# Nanobody design against a VRR-NUC domain-containing protein

The target is a VRR-NUC domain-containing protein from Sphingomonadaceae.

Target sequence: MAELEAEIEDDVVAWAVLRGWLVRKMVYPGRRGCPDRWFFKAGRLVIIEFKRAITGRLSGNQGRERKRFAEAGWTVHVVDDRDTACMLLEGKPYVRD

Starting nanobody (both chains numbered sequentially): QVQLVESGGGSVQAGGSLRLSCAASGTISSSFYLGWFRQAPGKEREGVAALSVRRGTTYYADSVKGRFTVSLDNAKNTVYLQMNSLKPEDTALYYCAAFDISAIGGGIGEILWYWGQGTQVTVSA

Predicted structure:
Amino acid sequence: MAELEAEIEDDVVAWAVLRGWLVRKMVYPGRRGCPDRWFFKAGRLVIIEFKRAITGRLSGNQGRERKRFAEAGWTVHVVDDRDTACMLLEGKPYVRD
Amino acid sequence: QVQLVESGGGSVQAGGSLRLSCAASGTISSSFYLGWFRQAPGKEREGVAALSVRRGTTYYADSVKGRFTVSLDNAKNTVYLQMNSLKPEDTALYYCAAFDISAIGGGIGEILWYWGQGTQVTVSA
Repeated sequence: MAELEAEIEDDVVAWAVLRGWLVRKMVYPGRRGCPDRWFFKAGRLVIIEFKRAITGRLSGNQGRERKRFAEAGWTVHVVDDRDTACMLLEGKPYVRD
Repeated sequence: QVQLVESGGGSVQAGGSLRLSCAASGTISSSFYLGWFRQAPGKEREGVAALSVRRGTTYYADSVKGRFTVSLDNAKNTVYLQMNSLKPEDTALYYCAAFDISAIGGGIGEILWYWGQGTQVTVSA
């Protein structure tokens, strides 16, 4: 059974916070499509949009903004599982206890 | 607001055990994480363990995995850190923390933090 994207996002954020990442949930004033979570540590920035694997779908605003970020040289990673996110952040899989 | 009060710190020899307690007062919504951070002299504060209030899932730093266990007693609104097989490297000031990663104030995605005063753990060789 597929997990809710909010549960995956929450798990990854807590995982990152414990490892010293500065994590922000971002919104634009008066504009749509802001990528969900921005992760900062030691001069690195990793931008992640959390989505369910089955749909794999960004909204039109999110898709357009992801393209704009890419044109500016920044990847907005679209992620639907904990392991992929943790690999992006630190090169390690997510480990549940 | 949330208030956190730690207890249970002390001195122990290597290989020993201690249990830290953190009593939480005030309103803790299910979106909060409750956890433990530590700071050794001359080092930066680092995360040790946390659990999700809503799901009960737990998170551990690699250096303590298998030795430390975080748990929550909902009836007492108290989070515990059971520390086994203690090493001198575990010597630090241990802080209880509550943090809410889903808090959004006025469209700004800030993590909301509450901290305890800290309790000292000293592990002698």

Nothing here rests on a binding measurement: the structures and outcomes are all computed predictions.

1. G107T and G109L replace two glycines in the binder's CDR3. G107 grazes target V27, and G109 forms a backbone-to-backbone hydrogen bond with target K25. The variant is a poorer predicted binder than the starting design, which remains the running best. It has no reliable pose, so the cause is unclear.

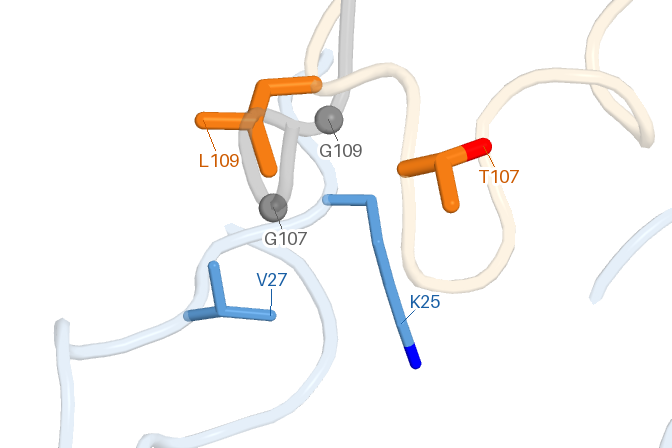
G109L and G107T with target K25 and V27, showing old side chains in gray, new ones in orange and target residues in blue. Only one of the repeated predictions is pictured each time, with dashes for its possible hydrogen bonds; the text goes by what most predictions agree on, which may be fewer bonds.

2. Y33F (CDR1), R55Y (CDR2) and I101T (CDR3) alter residues facing the target's N-terminal helix. Y33 lies against target D10 and A14 and hydrogen-bonds to the D10 backbone, R55 forms a salt bridge with target D11, and I101 touches target D10 and V13. Predicted binding is about unchanged, and the mutations are not kept. The hydrogen bond, the salt bridge and the contact of position 101 with D10 disappear, suggesting that they are dispensable in this pose.

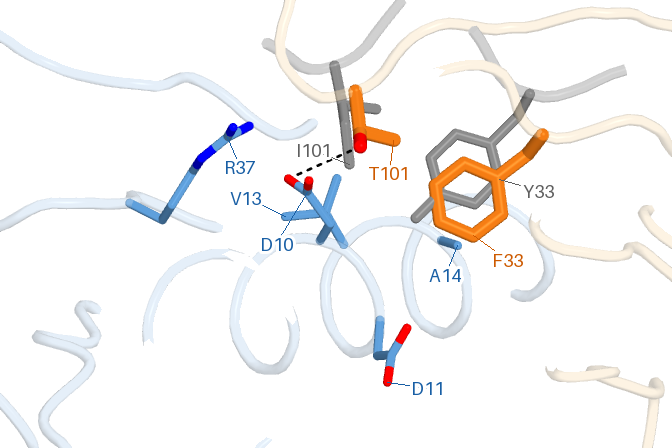
I101T and Y33F with target D10, D11, V13, A14 and R37.

3. A50S and T58V in CDR2 accompany S102V in CDR3. A50 and T58 only brush target L18 and D97, respectively, and S102 has no stable contact. The variant is inferior by the score and is dropped. Its pose is uncertain, and the sparse original contacts do not explain the loss.

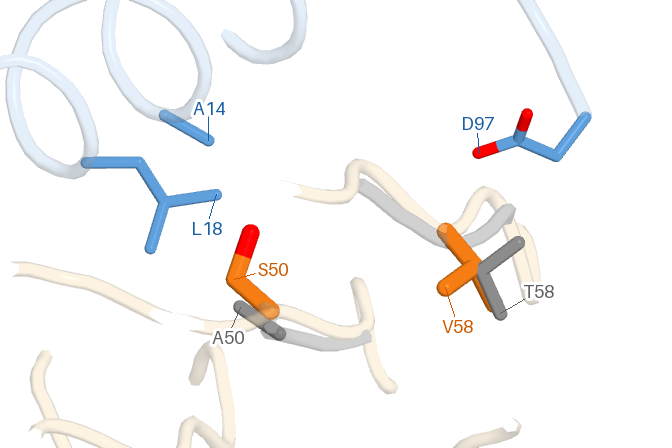
A50S and T58V with target A14, L18 and D97, the variant laid onto the earlier design's pose.

4. Y33A removes the ring lying on target D10 and A14, and G107P places proline at the CDR3 position near target V27. This variant is predicted to bind more tightly and becomes the running best. Neither new residue makes a lasting contact, but the pose shifts. Binder F37 meets target L18 and binder I104 reaches target V13, while the backbone bonds from binder I101 and G109 are lost. Proline may restrain the loop, or alanine may let the binder reseat.

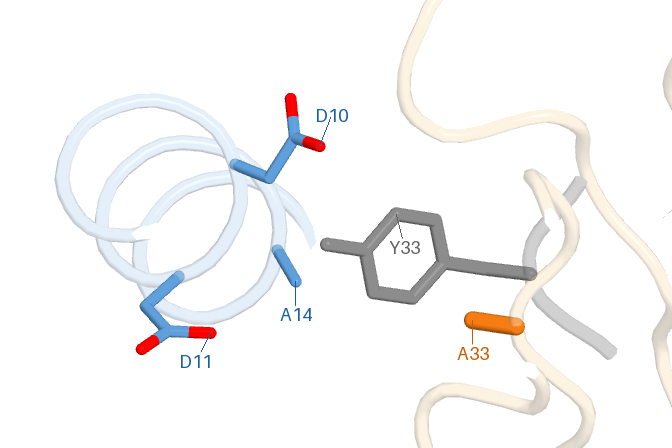
Y33A with target D10, D11 and A14.

5. T57F enlarges a CDR2 residue at the edge of target D11, and F99L shrinks a CDR3 residue with no consistent contact in this pose. The result is a far poorer predicted binder, and neither mutation is kept. No dependable pose emerges. F99 might support the loop's shape, but the two effects cannot be separated.

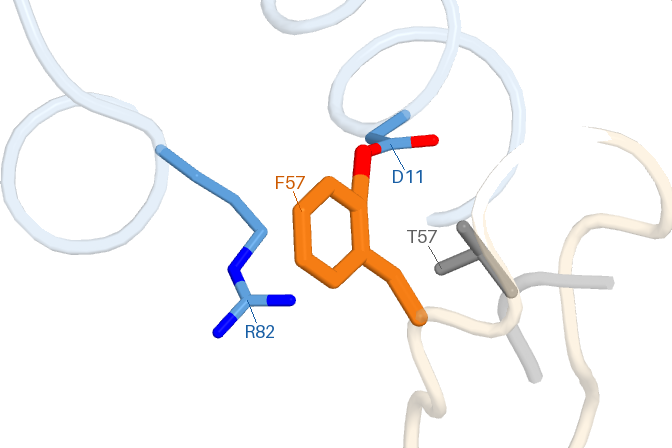
T57F with target D11 and R82.

6. R55Y, I101T and S102R come together. R55 pairs with target D11, I101 touches target D10, and S102 now hydrogen-bonds to the backbone of target K25. The variant is predicted to bind much more weakly and is discarded. It lacks a credible pose. Variant 2 tolerates the first two mutations, which casts suspicion on an arginine near target K25, though the background differs.

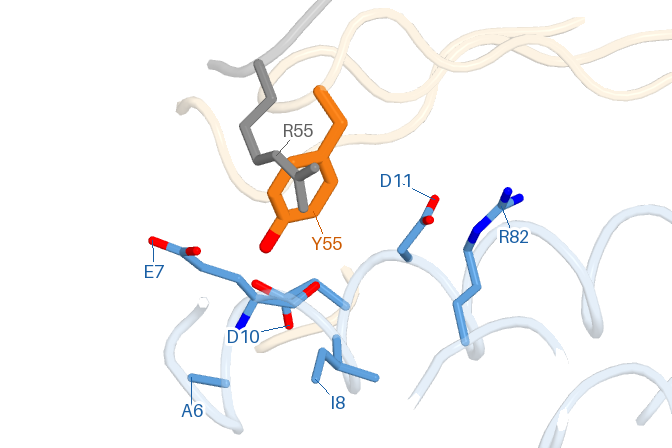
R55Y with target A6, E7, I8, D10, D11 and R82.

7. R55G, I104R and E110D change the binder's salt-bridge partners of target D11 and R24, along with I104, which sits against target V13, V17 and V23. By the score the variant is inferior, so the running best stands. The pose is unresolved. One plausible cost is placing the charge of R104 among valines and near basic strand residues.

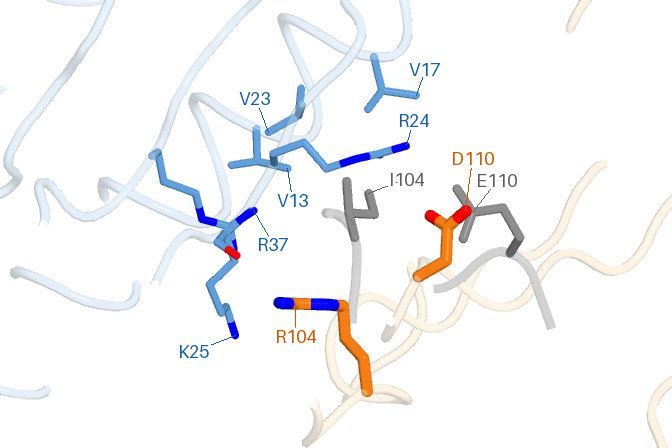
I104R and E110D with target V13, V17, V23, R24, K25 and R37, the variant laid onto the earlier design's pose.

8. A33Y restores tyrosine where alanine makes no stable contact. Y59H changes a CDR2 residue that hydrogen-bonds to target D11 and touches A14 and L18, and I104M replaces the side chain on the target's valines. A better predicted binder results, and it becomes the running best. Y33 hydrogen-bonds to target D11 and the D10 backbone, H59 rests on D11, and M104 lies along target V23, R24, K25 and R37. Binder I101 also gains target V13 and A14. Flexible methionine may suit the strand surface, though no single mutation can take the credit.

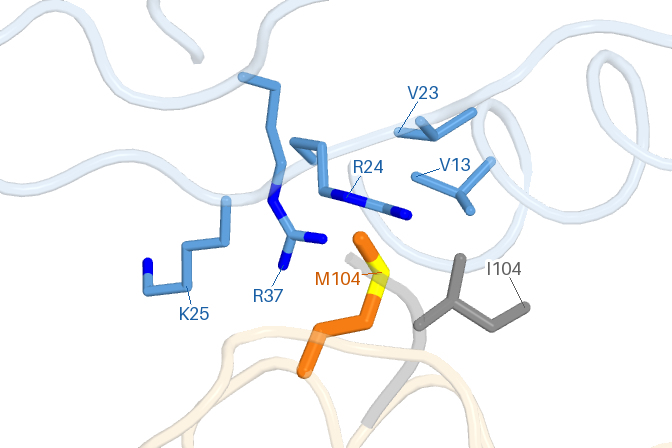
I104M with target V13, V23, R24, K25 and R37, the old binder laid onto the new pose.

9. H59Y, I101V and E110Y alter binder residues that touch target D11, cover target D10, V13 and A14, and skim target R24, respectively. The variant is far inferior by the score and is set aside. Y59 hydrogen-bonds to D11 and CDR3 gains backbone bonds, but V101 misses A14 and binder M104 leaves target V23, R24 and K25. The lost packing may outweigh the added hydrogen bonds.

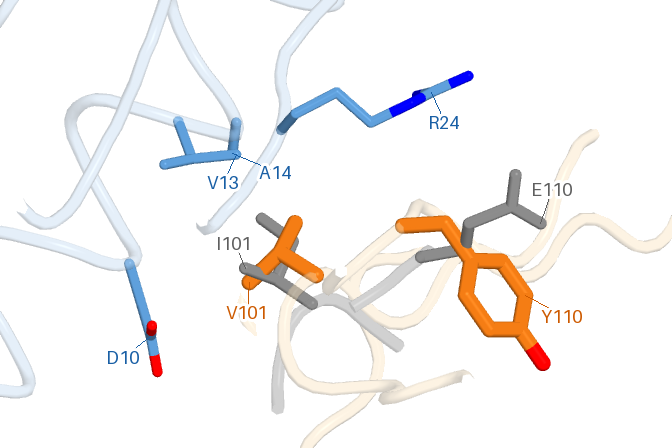
I101V and E110Y with target D10, V13, A14 and R24.

10. R55Y, H59Y and I101P replace the binder's two CDR2 contacts with target D11 and the isoleucine spanning target D10, V13 and A14. Binding is predicted to be much weaker, and the running best is unchanged. Y59 again bonds to D11, but Y55 cannot form the salt bridge and P101 misses A14. Binder Y33 loses its bond to the D10 backbone, and binder D62 its salt bridge with target R19. The damage seems spread along the helix.

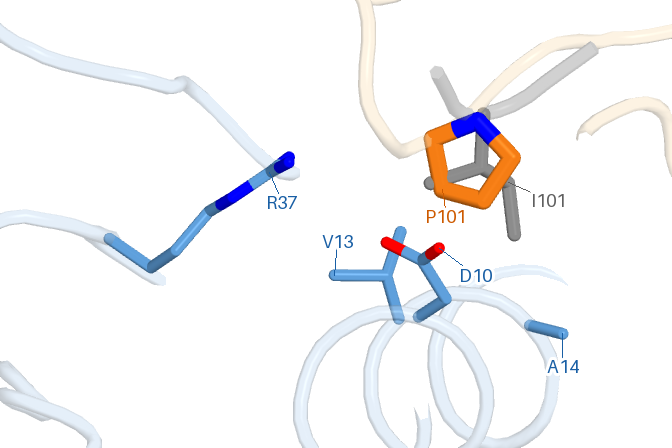
I101P with target D10, V13, A14 and R37.

11. R55F removes the charge paired with target D11, while G109M and E110D change two CDR3 residues that only skim target R24. The variant is level with the running best by the score and is not adopted. F55 keeps the contact with target E7, M109 makes no regular contact, and D110 forms a salt bridge with R24. The new ion pair may offset the lost one.

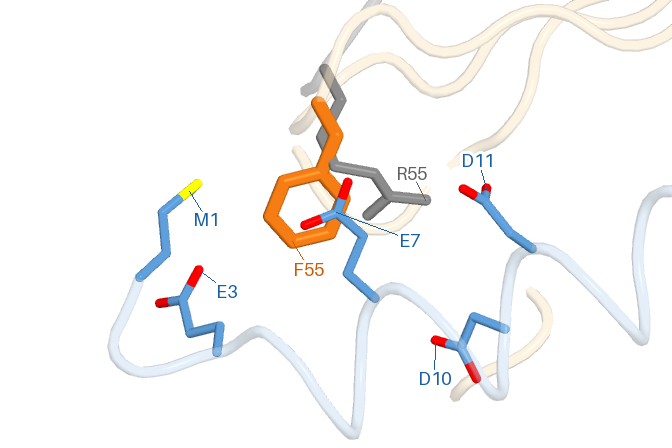
R55F with target M1, E3, E7, D10 and D11.

12. E110Y and I111L modify CDR3 residues at the margin of the interface, E110 near target R24 and I111 near target V13 and V17. This is a poorer predicted binder and is not retained. Neither replacement gains a contact, and binder M104 slips off target V23 and R24. M104 also slips in variant 9, so tyrosine at 110 may disturb the loop.

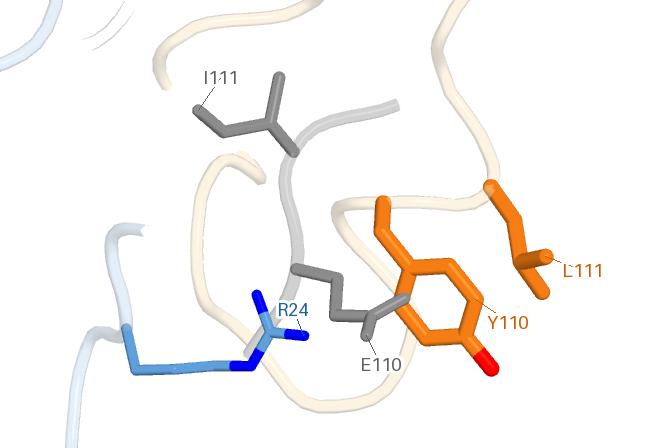
E110Y and I111L with target R24, the old binder laid onto the new pose.

13. Y33F removes the hydroxyl from the residue bonded to target D10 and D11. T57L and E110Q change residues with only glancing contact to target D11 and R24. The variant is predicted to bind far more weakly and is dropped. F33 keeps its packing without the hydrogen bonds, L57 adds nothing, Q110 rests on R24, and binder M104 loses target V23. The hydroxyl may matter more than in variant 2, now that Y33 also bonds to D11.

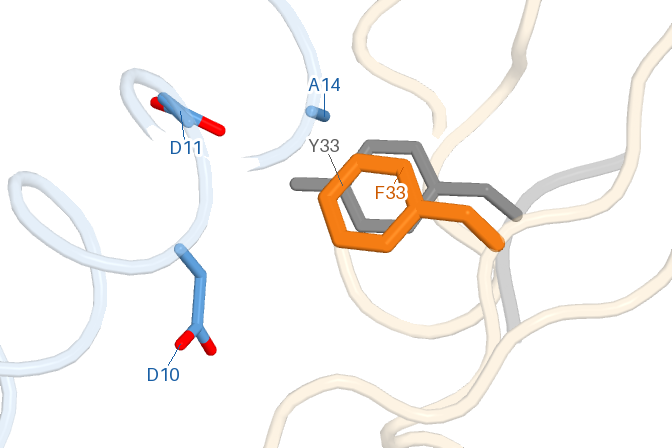
Y33F with target D10, D11 and A14.

14. Y33I, R55H and E110M replace two binder residues that bond to target D11 and the glutamate near target R24. The score places this variant far below the running best, which stays. No trustworthy pose is found. Weakening both polar contacts with D11 at once is a possible cause.

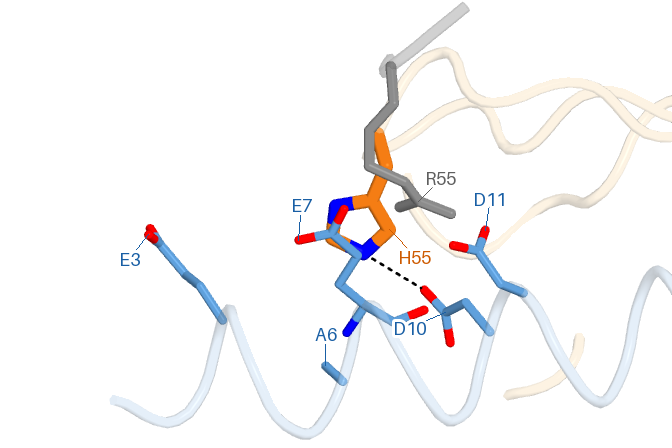
R55H with target E3, A6, E7, D10 and D11.

15. Y33R, I101L and M104L change the two binder residues covering target D10 and A14 and the methionine on the target strands. The variant is a much poorer predicted binder and is discarded. Its placement is too uncertain to interpret. The leucines preserve hydrophobicity, so side-chain shape may matter, although Y33R alone could account for the loss.

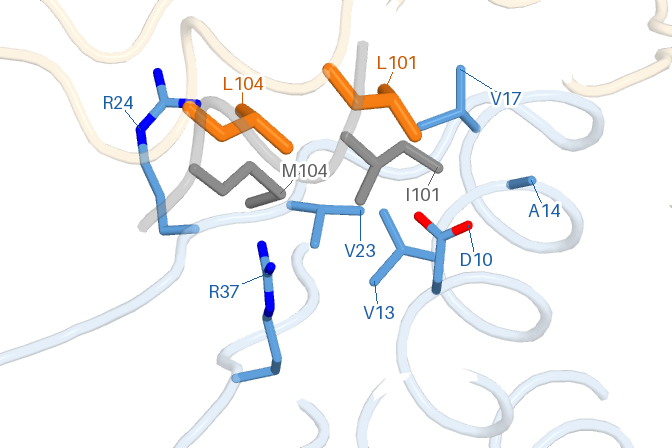
M104L and I101L with target D10, V13, A14, V17, V23, R24 and R37.

16. H59Y enlarges the residue on target D11, and M104R adds charge to the one along target V23, R24, K25 and R37. Much weaker binding is predicted, and neither is carried forward. Y59 bonds to D11 and touches target W15 and L18, but R104 holds no stable contact. Repulsion from the basic strands would fit both this result and variant 7, though H59Y may contribute.

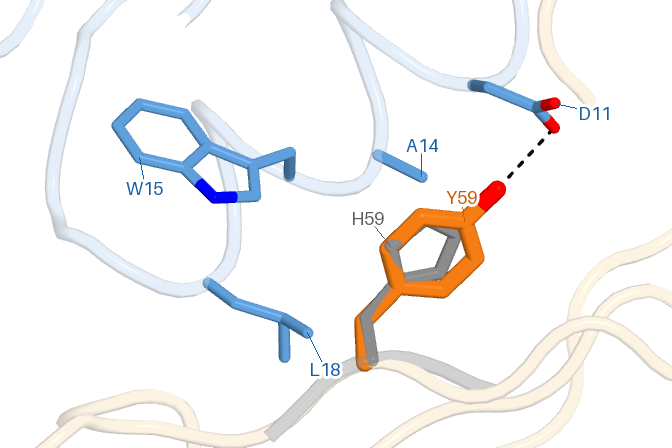
H59Y with target D11, A14, W15 and L18.

17. T57W enlarges the CDR2 residue that grazes target D11, and G109M and E110D again change the pair near target R24. The variant is superior by the score and becomes the running best. W57 lies across target L4, E7, I8 and D11, and D110 pairs with R24, while M109 makes no lasting contact. Binder R55 shifts its salt bridge from D11 to E7, H59 gains target W15, and Y33 gives up its bond to the D10 backbone. The broad indole ring is a likely source of the gain, since variant 11 shares both CDR3 mutations without improving, although it also carries R55F.

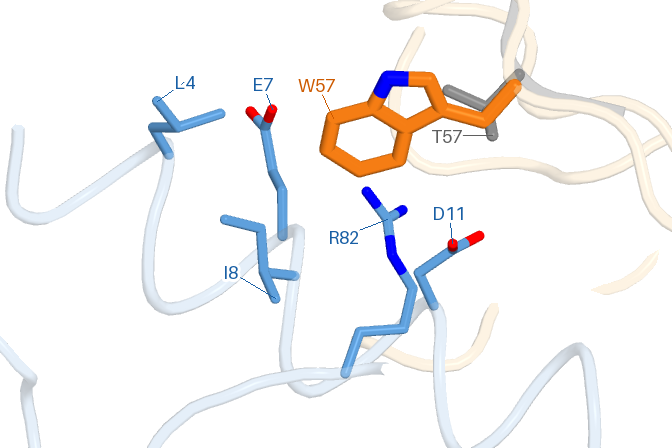
T57W with target L4, E7, I8, D11 and R82.

Variant 17 is the best design overall, with a confidently modelled interface and far tighter predicted binding than the start. It carries T57W, Y59H, I104M, G107P, G109M and E110D.

Final sequence: QVQLVESGGGSVQAGGSLRLSCAASGTISSSFYLGWFRQAPGKEREGVAALSVRRGWTHYADSVKGRFTVSLDNAKNTVYLQMNSLKPEDTALYYCAAFDISAMGGPIMDILWYWGQGTQVTVSA

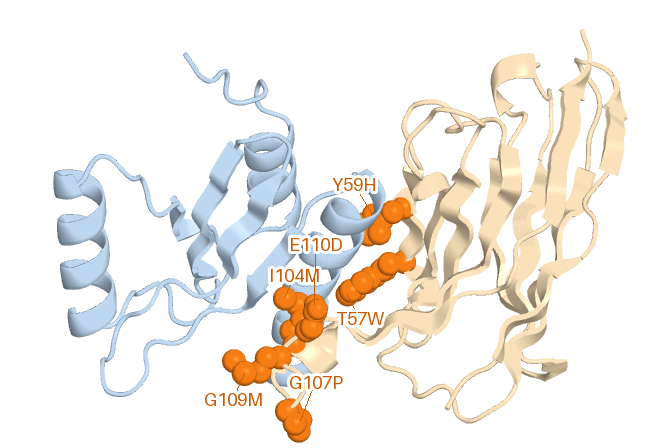
The final complex, with the target in pale blue, the binder in pale orange and side chains that differ from the start as orange spheres.

The predictions favor a binder that covers the target's N-terminal helix and reaches the neighboring strand with CDR3. At the helix's acidic start, they favor W57 over target L4 and I8, with R54 and R55 pairing with target E7 and R54 also with E3. Target D11 suits the hydrogen-bonding rings of binder Y33 and H59. Further along, target V13, A14, V17 and L18 suit the nonpolar surfaces of binder I101, F99, W113 and F37. Target L18 also bonds to the backbone of binder G47, and target R19 pairs with binder D62. On the strand, the predictions favor flexible, uncharged M104 along target V23 to K25 and acidic D110 beside R24, in a loop that retains P107.

They disfavor arginine at binder position 104, tyrosine at 110 and, once H59 and M104 are in place, a return to Y59 or replacement of Y33 or I101. Added hydrogen bonds do not rescue variants in which M104 leaves the strand. Every mutation is tested alongside others, so these preferences are inferences that may depend on the pose.